Biochemist: What is the target, and where is its site?

Structural biologist: It is a bacterial archease domain-containing protein, and the site spans helix, strand and loop residues. The structures and binding effects here are computed, not observed.

Biochemist: The target sequence is: MKRYRVFDHTADLGIEVFGKTQADLFSRAALALFDLLVEGVDAQTTASTEARKLVIDGADSADLFVNFLREILYLFNGEGFLLTECRIAQIAERRLRADIRGRRYDARKDRVKTEIKAVTYHQAAVVQTARGWQGRVVFDV

The starting binder, with 64 residues and two helices, is: MKTLRERLEELNRELRRLYIAFFEAGEDPGSEEARRLEEAKREYRRVSEELDRERRERERRRRR

The two are predicted to dock like this:
Amino acid sequence: MKRYRVFDHTADLGIEVFGKTQADLFSRAALALFDLLVEGVDAQTTASTEARKLVIDGADSADLFVNFLREILYLFNGEGFLLTECRIAQIAERRLRADIRGRRYDARKDRVKTEIKAVTYHQAAVVQTARGWQGRVVFDV
Amino acid sequence: MKTLRERLEELNRELRRLYIAFFEAGEDPGSEEARRLEEAKREYRRVSEELDRERRERERRRRR
Repeated sequence: MKRYRVFDHTADLGIEVFGKTQADLFSRAALALFDLLVEGVDAQTTASTEARKLVIDGADSADLFVNFLREILYLFNGEGFLLTECRIAQIAERRLRADIRGRRYDARKDRVKTEIKAVTYHQAAVVQTARGWQGRVVFDV
Repeated sequence: MKTLRERLEELNRELRRLYIAFFEAGEDPGSEEARRLEEAKREYRRVSEELDRERRERERRRRR
């Protein structure tokens, strides 16, 4: 799994993520979000997991990226869904379909590293480069 | 007047607090904590759908 790069601005937390394909970029960004959120997510791989399917729409690739990560964050915040696997089944400029797996977050056992309040549109970008795809997003913490 | 995006950000913060409260209360589906969490989840979905509708409408107008 390729690493993401953290950058920090005065009041926010930003990441840059790289993927060889657009699908790879989005899946890595979702997993990076959870690496920021919770310590040791993979340490409980024997726990029961739940599969879900997502369909996400956006006005362009950057909007799609923010909407996708926002839904992933919602699943954690509202449903206690700790993402463990993410496969982008289909992705285009304005829509994606993803197959995800996750386990139940346990507030007594799982330790939150970073309290992320929102995925923002500030500096959000998805660009294709000579080497692949790069995404940038800033979180409100 | 808050934008739909600002409202969604508030709801994310509220959902996290409400989920933790529900968990700490024993995850009882009949509890006040459960009721508040479910109300917030429904509002989140309503606002999210409205935001998506707004973006689709704006995109449709651009293509004309």

What is the net effect of E59I, in binder helix 2?

Structural biologist: A large predicted gain, so this design becomes the parent. Glu59 forms a salt bridge with target Arg94, whereas isoleucine packs against target Ala59. Nonpolar contact apparently serves better here than the charge pair.

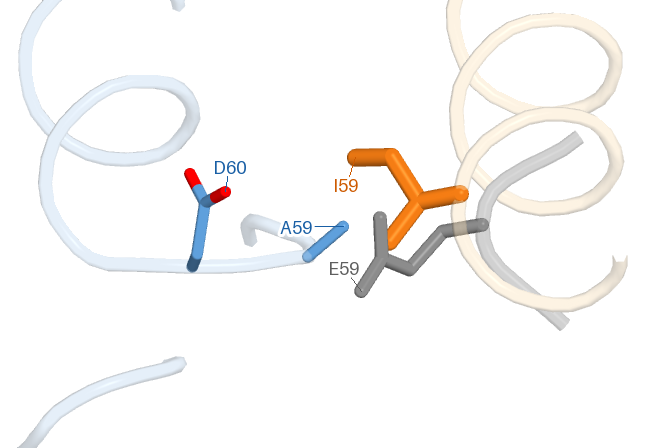
E59I near target Ala59 and Asp60, with the old binder overlaid on the new pose, the old side chain gray, the new orange and target residues blue. Only one of the repeated predictions is pictured each time, with dashes for its possible hydrogen bonds; the description keeps to bonds found in a majority of the models.

Biochemist: Does L37R improve the fit?

Structural biologist: No, predicted binding worsens. Binder Leu37 only grazes target Gly78, while arginine hydrogen-bonds to its backbone. That bond may not repay the cost of pulling a charged group away from water.

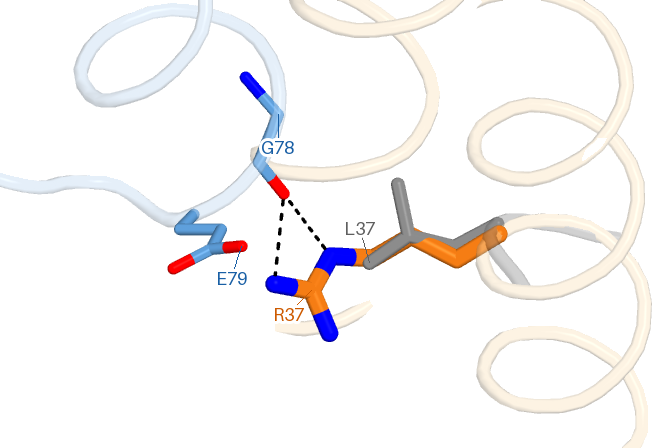
L37R beside target Gly78 and Glu79.

Biochemist: What happens to binding with E9H, E27Q and R55K together?

Structural biologist: It likely goes down. In helix 1, His9 keeps target Ala118 but leaves Asp140. In the loop, Gln27 trades a salt bridge to target Arg104 for a hydrogen bond. In helix 2, Lys55 still pairs with target Asp63 and adds hydrogen bonds to Asn67 and Tyr121, but approaches the like-charged Arg70. No single change can be blamed.

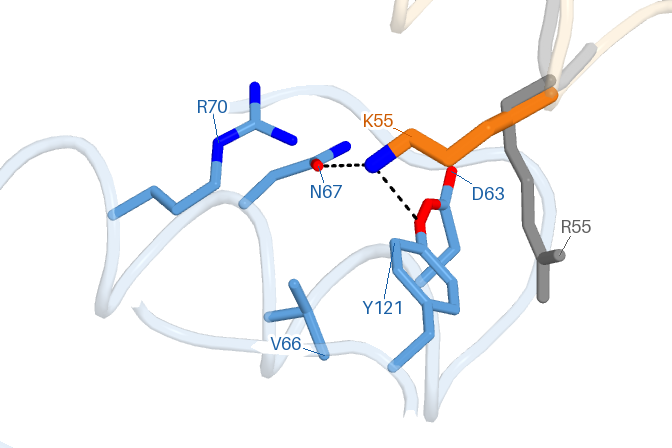
R55K among target Asp63, Val66, Asn67, Arg70 and Tyr121.

Biochemist: Would F23Q, in helix 1, loosen the grip?

Structural biologist: No, the modelled grip tightens, making this the new parent. Phe23 lies against target Asp106, Ala107 and Arg108, while glutamine hydrogen-bonds to the backbone of Tyr105 and Ala107. An amide seems to suit this loop's available backbone groups better than a ring does. Binder Arg63 also gains a salt bridge to target Glu93.

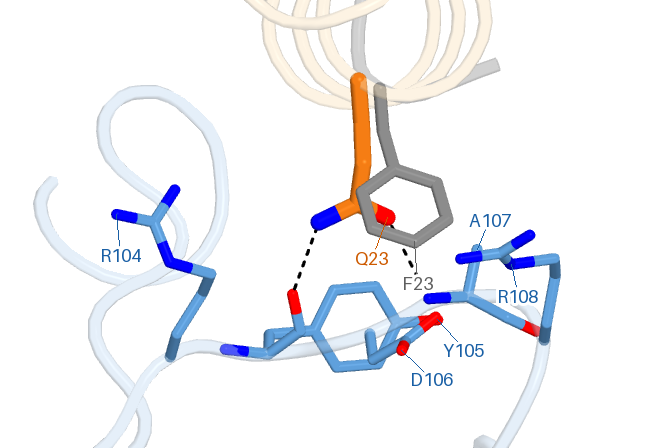
F23Q beside target residues Arg104 through Arg108.

Biochemist: Where does Y19N, a helical turn earlier, stand against the parent?

Structural biologist: Behind it in predicted binding. Tyr19 rests on target Glu79, Gly80 and Tyr105. Asparagine gives that up for a hydrogen bond to the Gly78 backbone, probably too little to replace the ring's broad surface.

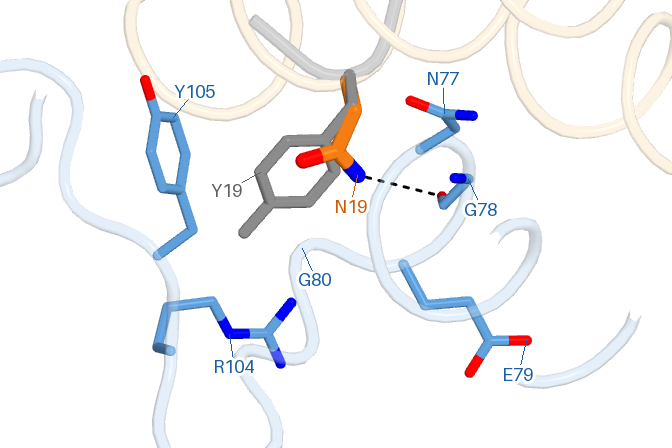
Y19N with target Asn77, Gly78, Glu79, Gly80, Arg104 and Tyr105.

Biochemist: Is E9D likely to strengthen binding?

Structural biologist: No, it probably weakens it. Binder Glu9 packs on target Lys117 and Ala118, despite the nearby negative charge of Asp140. The shorter aspartate loses the packing yet stays near that charge, which suggests that reach matters.

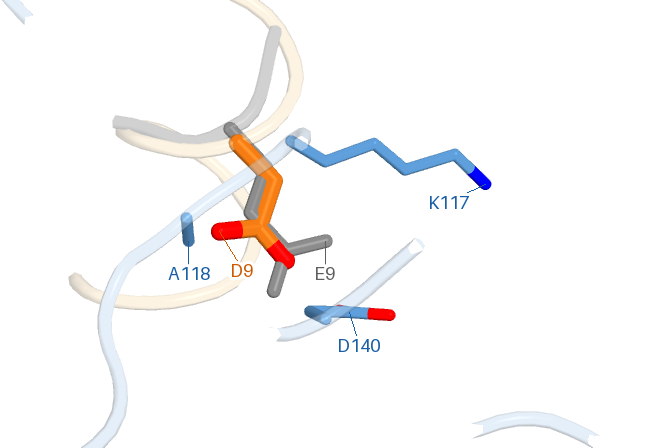
E9D near target Lys117, Ala118 and Asp140.

Biochemist: What is the net effect of Q23Y?

Structural biologist: A large predicted loss. Tyrosine packs on target Asp106 and Ala107 and hydrogen-bonds to Asp106, but glutamine's backbone bonds vanish. Binder Ile20 also loses target Ala107, and binder Arg55 its salt bridge to Asp63. Again, a ring seems a poor substitute for the amide.

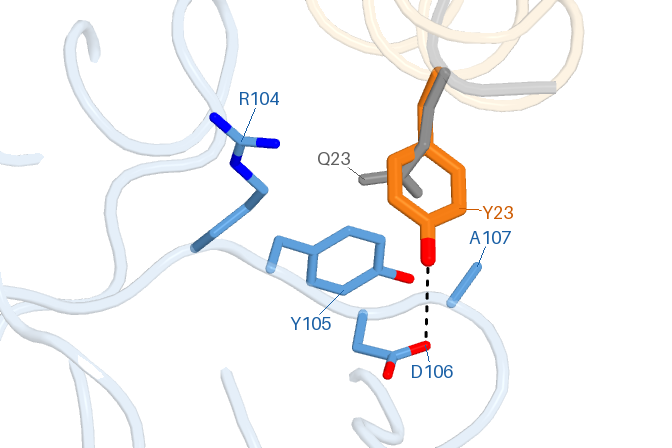
Q23Y beside target Arg104, Tyr105, Asp106 and Ala107.

Biochemist: Does R16F, in helix 1, improve complementarity?

Structural biologist: No, predicted binding is about unchanged, so the parent stays. Both residues pack on target Asn77 and bond to it backbone to backbone. Phenylalanine also reaches Phe76, Tyr105 and Val112, though binder Ile20 loses target Ala107. More contacts need not mean a better design.

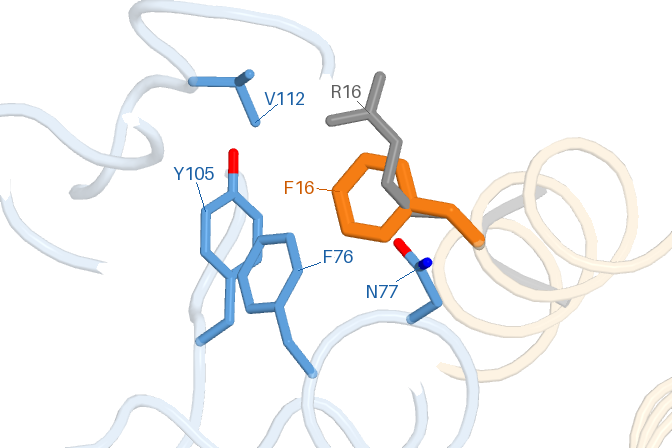
R16F among target Phe76, Asn77, Tyr105 and Val112.

Biochemist: What happens to binding with R56M, in helix 2?

Structural biologist: It likely stays put, and Arg56 remains. Both long side chains lean on target Ala59, so that contact seems not to need the charge.

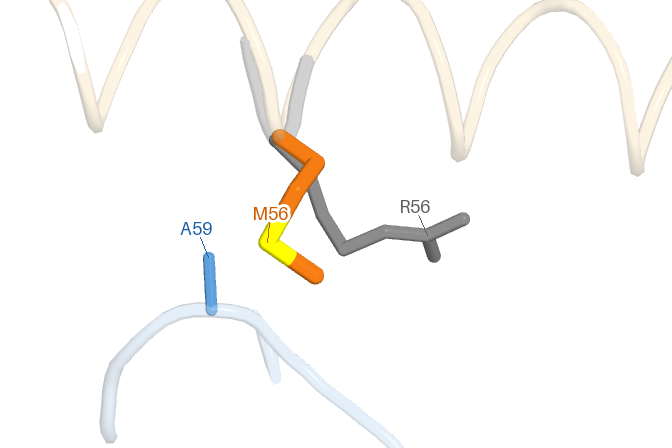
R56M next to target Ala59.

Biochemist: Would R16N cost the binder any grip?

Structural biologist: Yes, its grip is expected to loosen. Asparagine keeps arginine's packing and backbone bond with target Asn77, so the contacts don't explain the loss. Its lower helix propensity might contribute.

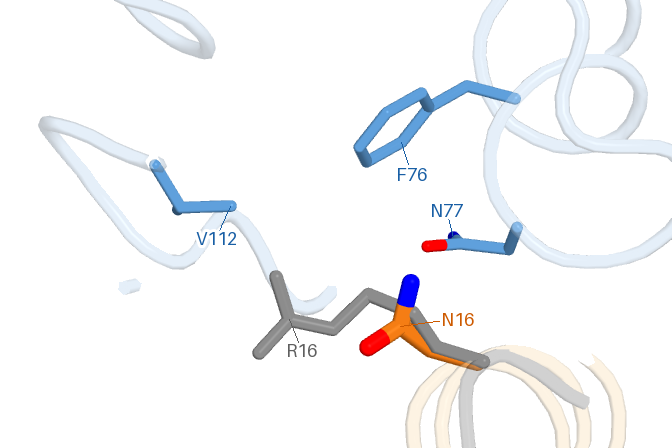
R16N near target Phe76, Asn77 and Val112.

Biochemist: Where does a design combining R5E, R16F and E27D stand?

Structural biologist: Ahead in predicted binding, and all three carry forward. Early in helix 1, Glu5 gives up arginine's salt bridge to target Asp140 and has no steady partner. Phe16 again covers target Phe76, Tyr105 and Val112, and Asp27 preserves the salt bridge to Arg104. Binder Tyr19 gains hydrogen bonds to target Arg104 and the Tyr105 backbone. R16F alone is neutral, so the credit belongs to the set.

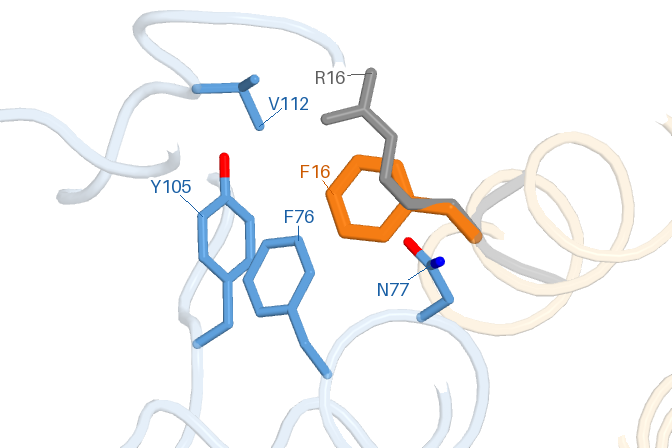
R16F with target Phe76, Asn77, Tyr105 and Val112.

Biochemist: Is K41E, in helix 2, likely to strengthen binding?

Structural biologist: No, it probably weakens it. Lys41 lies along target Tyr74, Gly78 and Glu79, forming a salt bridge with the last. Glutamate hydrogen-bonds to Tyr74 but puts a negative charge beside Glu79, presumably turning attraction into repulsion.

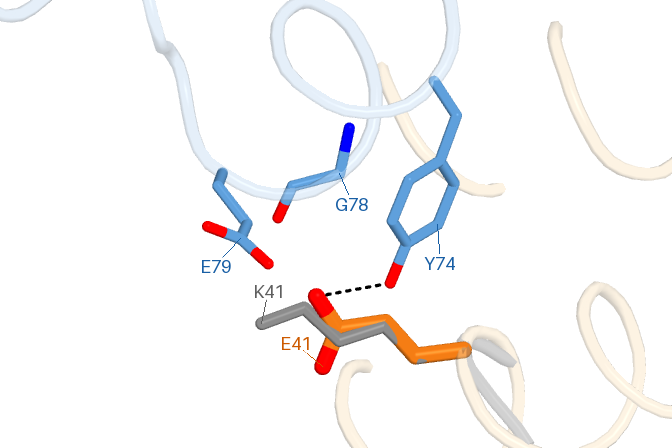
K41E beside target Tyr74, Gly78 and Glu79.

Biochemist: What is the net effect of Q23W, K41V and R63Y?

Structural biologist: A large predicted loss, and the binder cannot be placed reliably, so its new contacts are unknown. The changes remove Gln23's backbone-binding amide, Lys41's partner charge for target Glu79, and Arg63, near target Arg94 at the end of helix 2. The ring at 23 is a suspect, but isn't isolated.

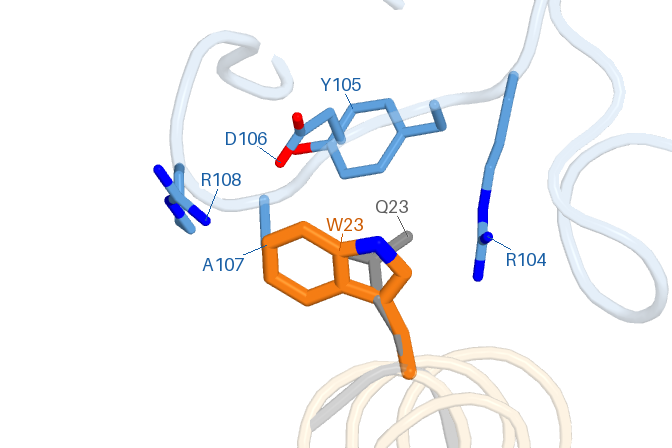
Q23W, overlaid on the earlier design's pose, with target residues Arg104 through Arg108.

Biochemist: Does K41R improve the fit?

Structural biologist: No, modelled binding is about the same, and lysine stays. Arginine still packs on target Tyr74 but replaces the Glu79 salt bridge with a hydrogen bond to the Gly78 backbone. That bridge seems replaceable, at least by another long, positive residue.

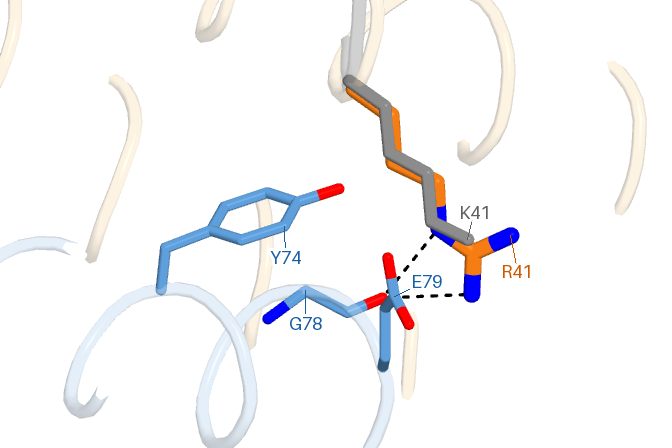
K41R near target Tyr74, Gly78 and Glu79.

Biochemist: What happens with L15F, K41Q and L51R together?

Structural biologist: Binding likely falls sharply. In helix 1, Phe15 keeps leucine's contacts with target Tyr74, Asn77 and Gly78. Gln41 retains only a bond to the Gly78 backbone. In helix 2, Arg51 loses leucine's packing on target Tyr121 and nears the positive Arg70. The binder shifts, breaking the hold of its Phe16 and Tyr19 on target Tyr105. Bulk, lost packing or repulsion could each contribute.

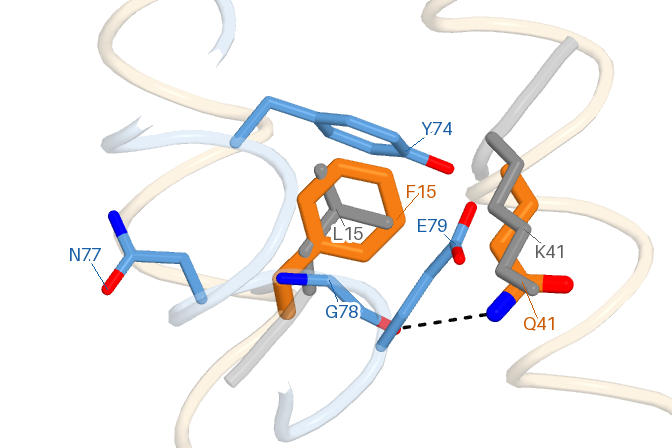
L15F and K41Q with target Tyr74, Asn77, Gly78 and Glu79.

Biochemist: Would R55S loosen the grip?

Structural biologist: No, the predicted grip holds about steady, and the parent is kept. Arg55 forms a salt bridge with target Asp63 and packs on Tyr121. Serine hydrogen-bonds to both and still touches the ring, which may compensate for the missing charge.

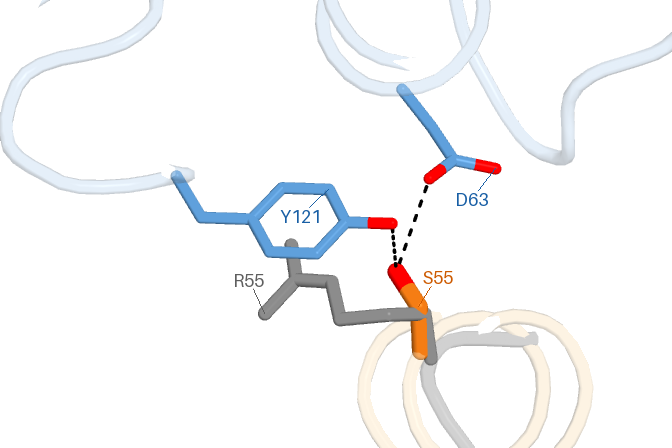
R55S with target Asp63 and Tyr121.

Biochemist: Where does L8M with E9Q and R13Y, all in helix 1, stand?

Structural biologist: Level with the parent in predicted binding, so it isn't adopted. Met8, like leucine, only brushes target Arg70. Gln9 turns a like-charge approach to target Asp140 into a hydrogen bond and keeps Lys117, but loses Ala118. Tyr13 removes a positive charge near Lys117 without finding a steady partner. The effects may be small or may cancel.

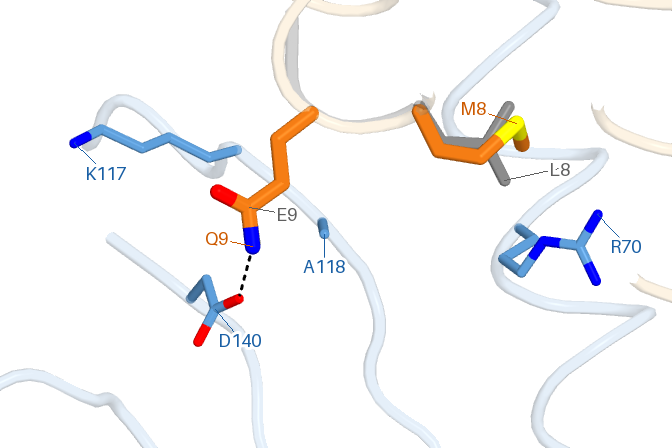
E9Q and L8M near target Arg70, Lys117, Ala118 and Asp140.

Biochemist: Which design is best overall?

Structural biologist: The one carrying E59I, F23Q, R5E, R16F and E27D. It is predicted to bind far better than the start, with a confidently modelled interface.

Its sequence is: MKTLEERLEELNRELFRLYIAFQEAGDDPGSEEARRLEEAKREYRRVSEELDRERRERIRRRRR

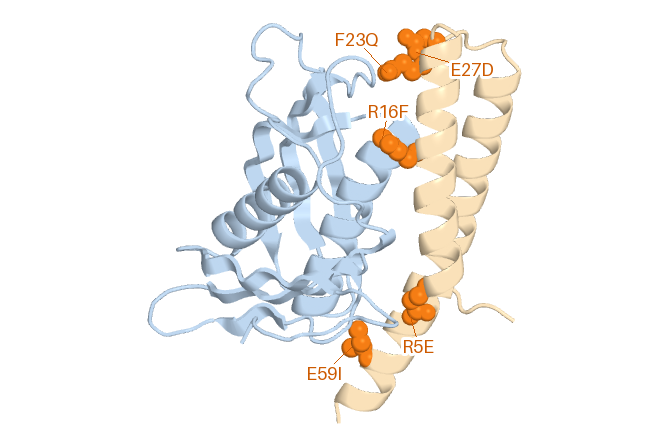
The final complex, with the target pale blue, the binder pale orange and side chains that differ from the start as orange spheres.

Biochemist: So what does this target want from a binder?

Structural biologist: The predictions favor nonpolar isoleucine at binder position 59, against target Ala59, and glutamine at 23, bonding to the backbone of target Tyr105 and Ala107. They favor tyrosine at 19 across target Gly78 to Gly80, enough length at 9 to reach target Lys117, and a long, positive residue at 41 near target Tyr74 and Glu79. Position 16 accepts phenylalanine or arginine, while 55 and 56 tolerate losing their charge.

The best model also has binder Leu15, Tyr44 and Arg45 on target Tyr74, binder Leu51 on Tyr121, and binder Asp27 paired with Arg104, though their individual worth is untested.

The predictions disfavor rings at 23, asparagine at 16 or 19, aspartate at 9, arginine at 37, and a negative charge at 41 facing target Glu79.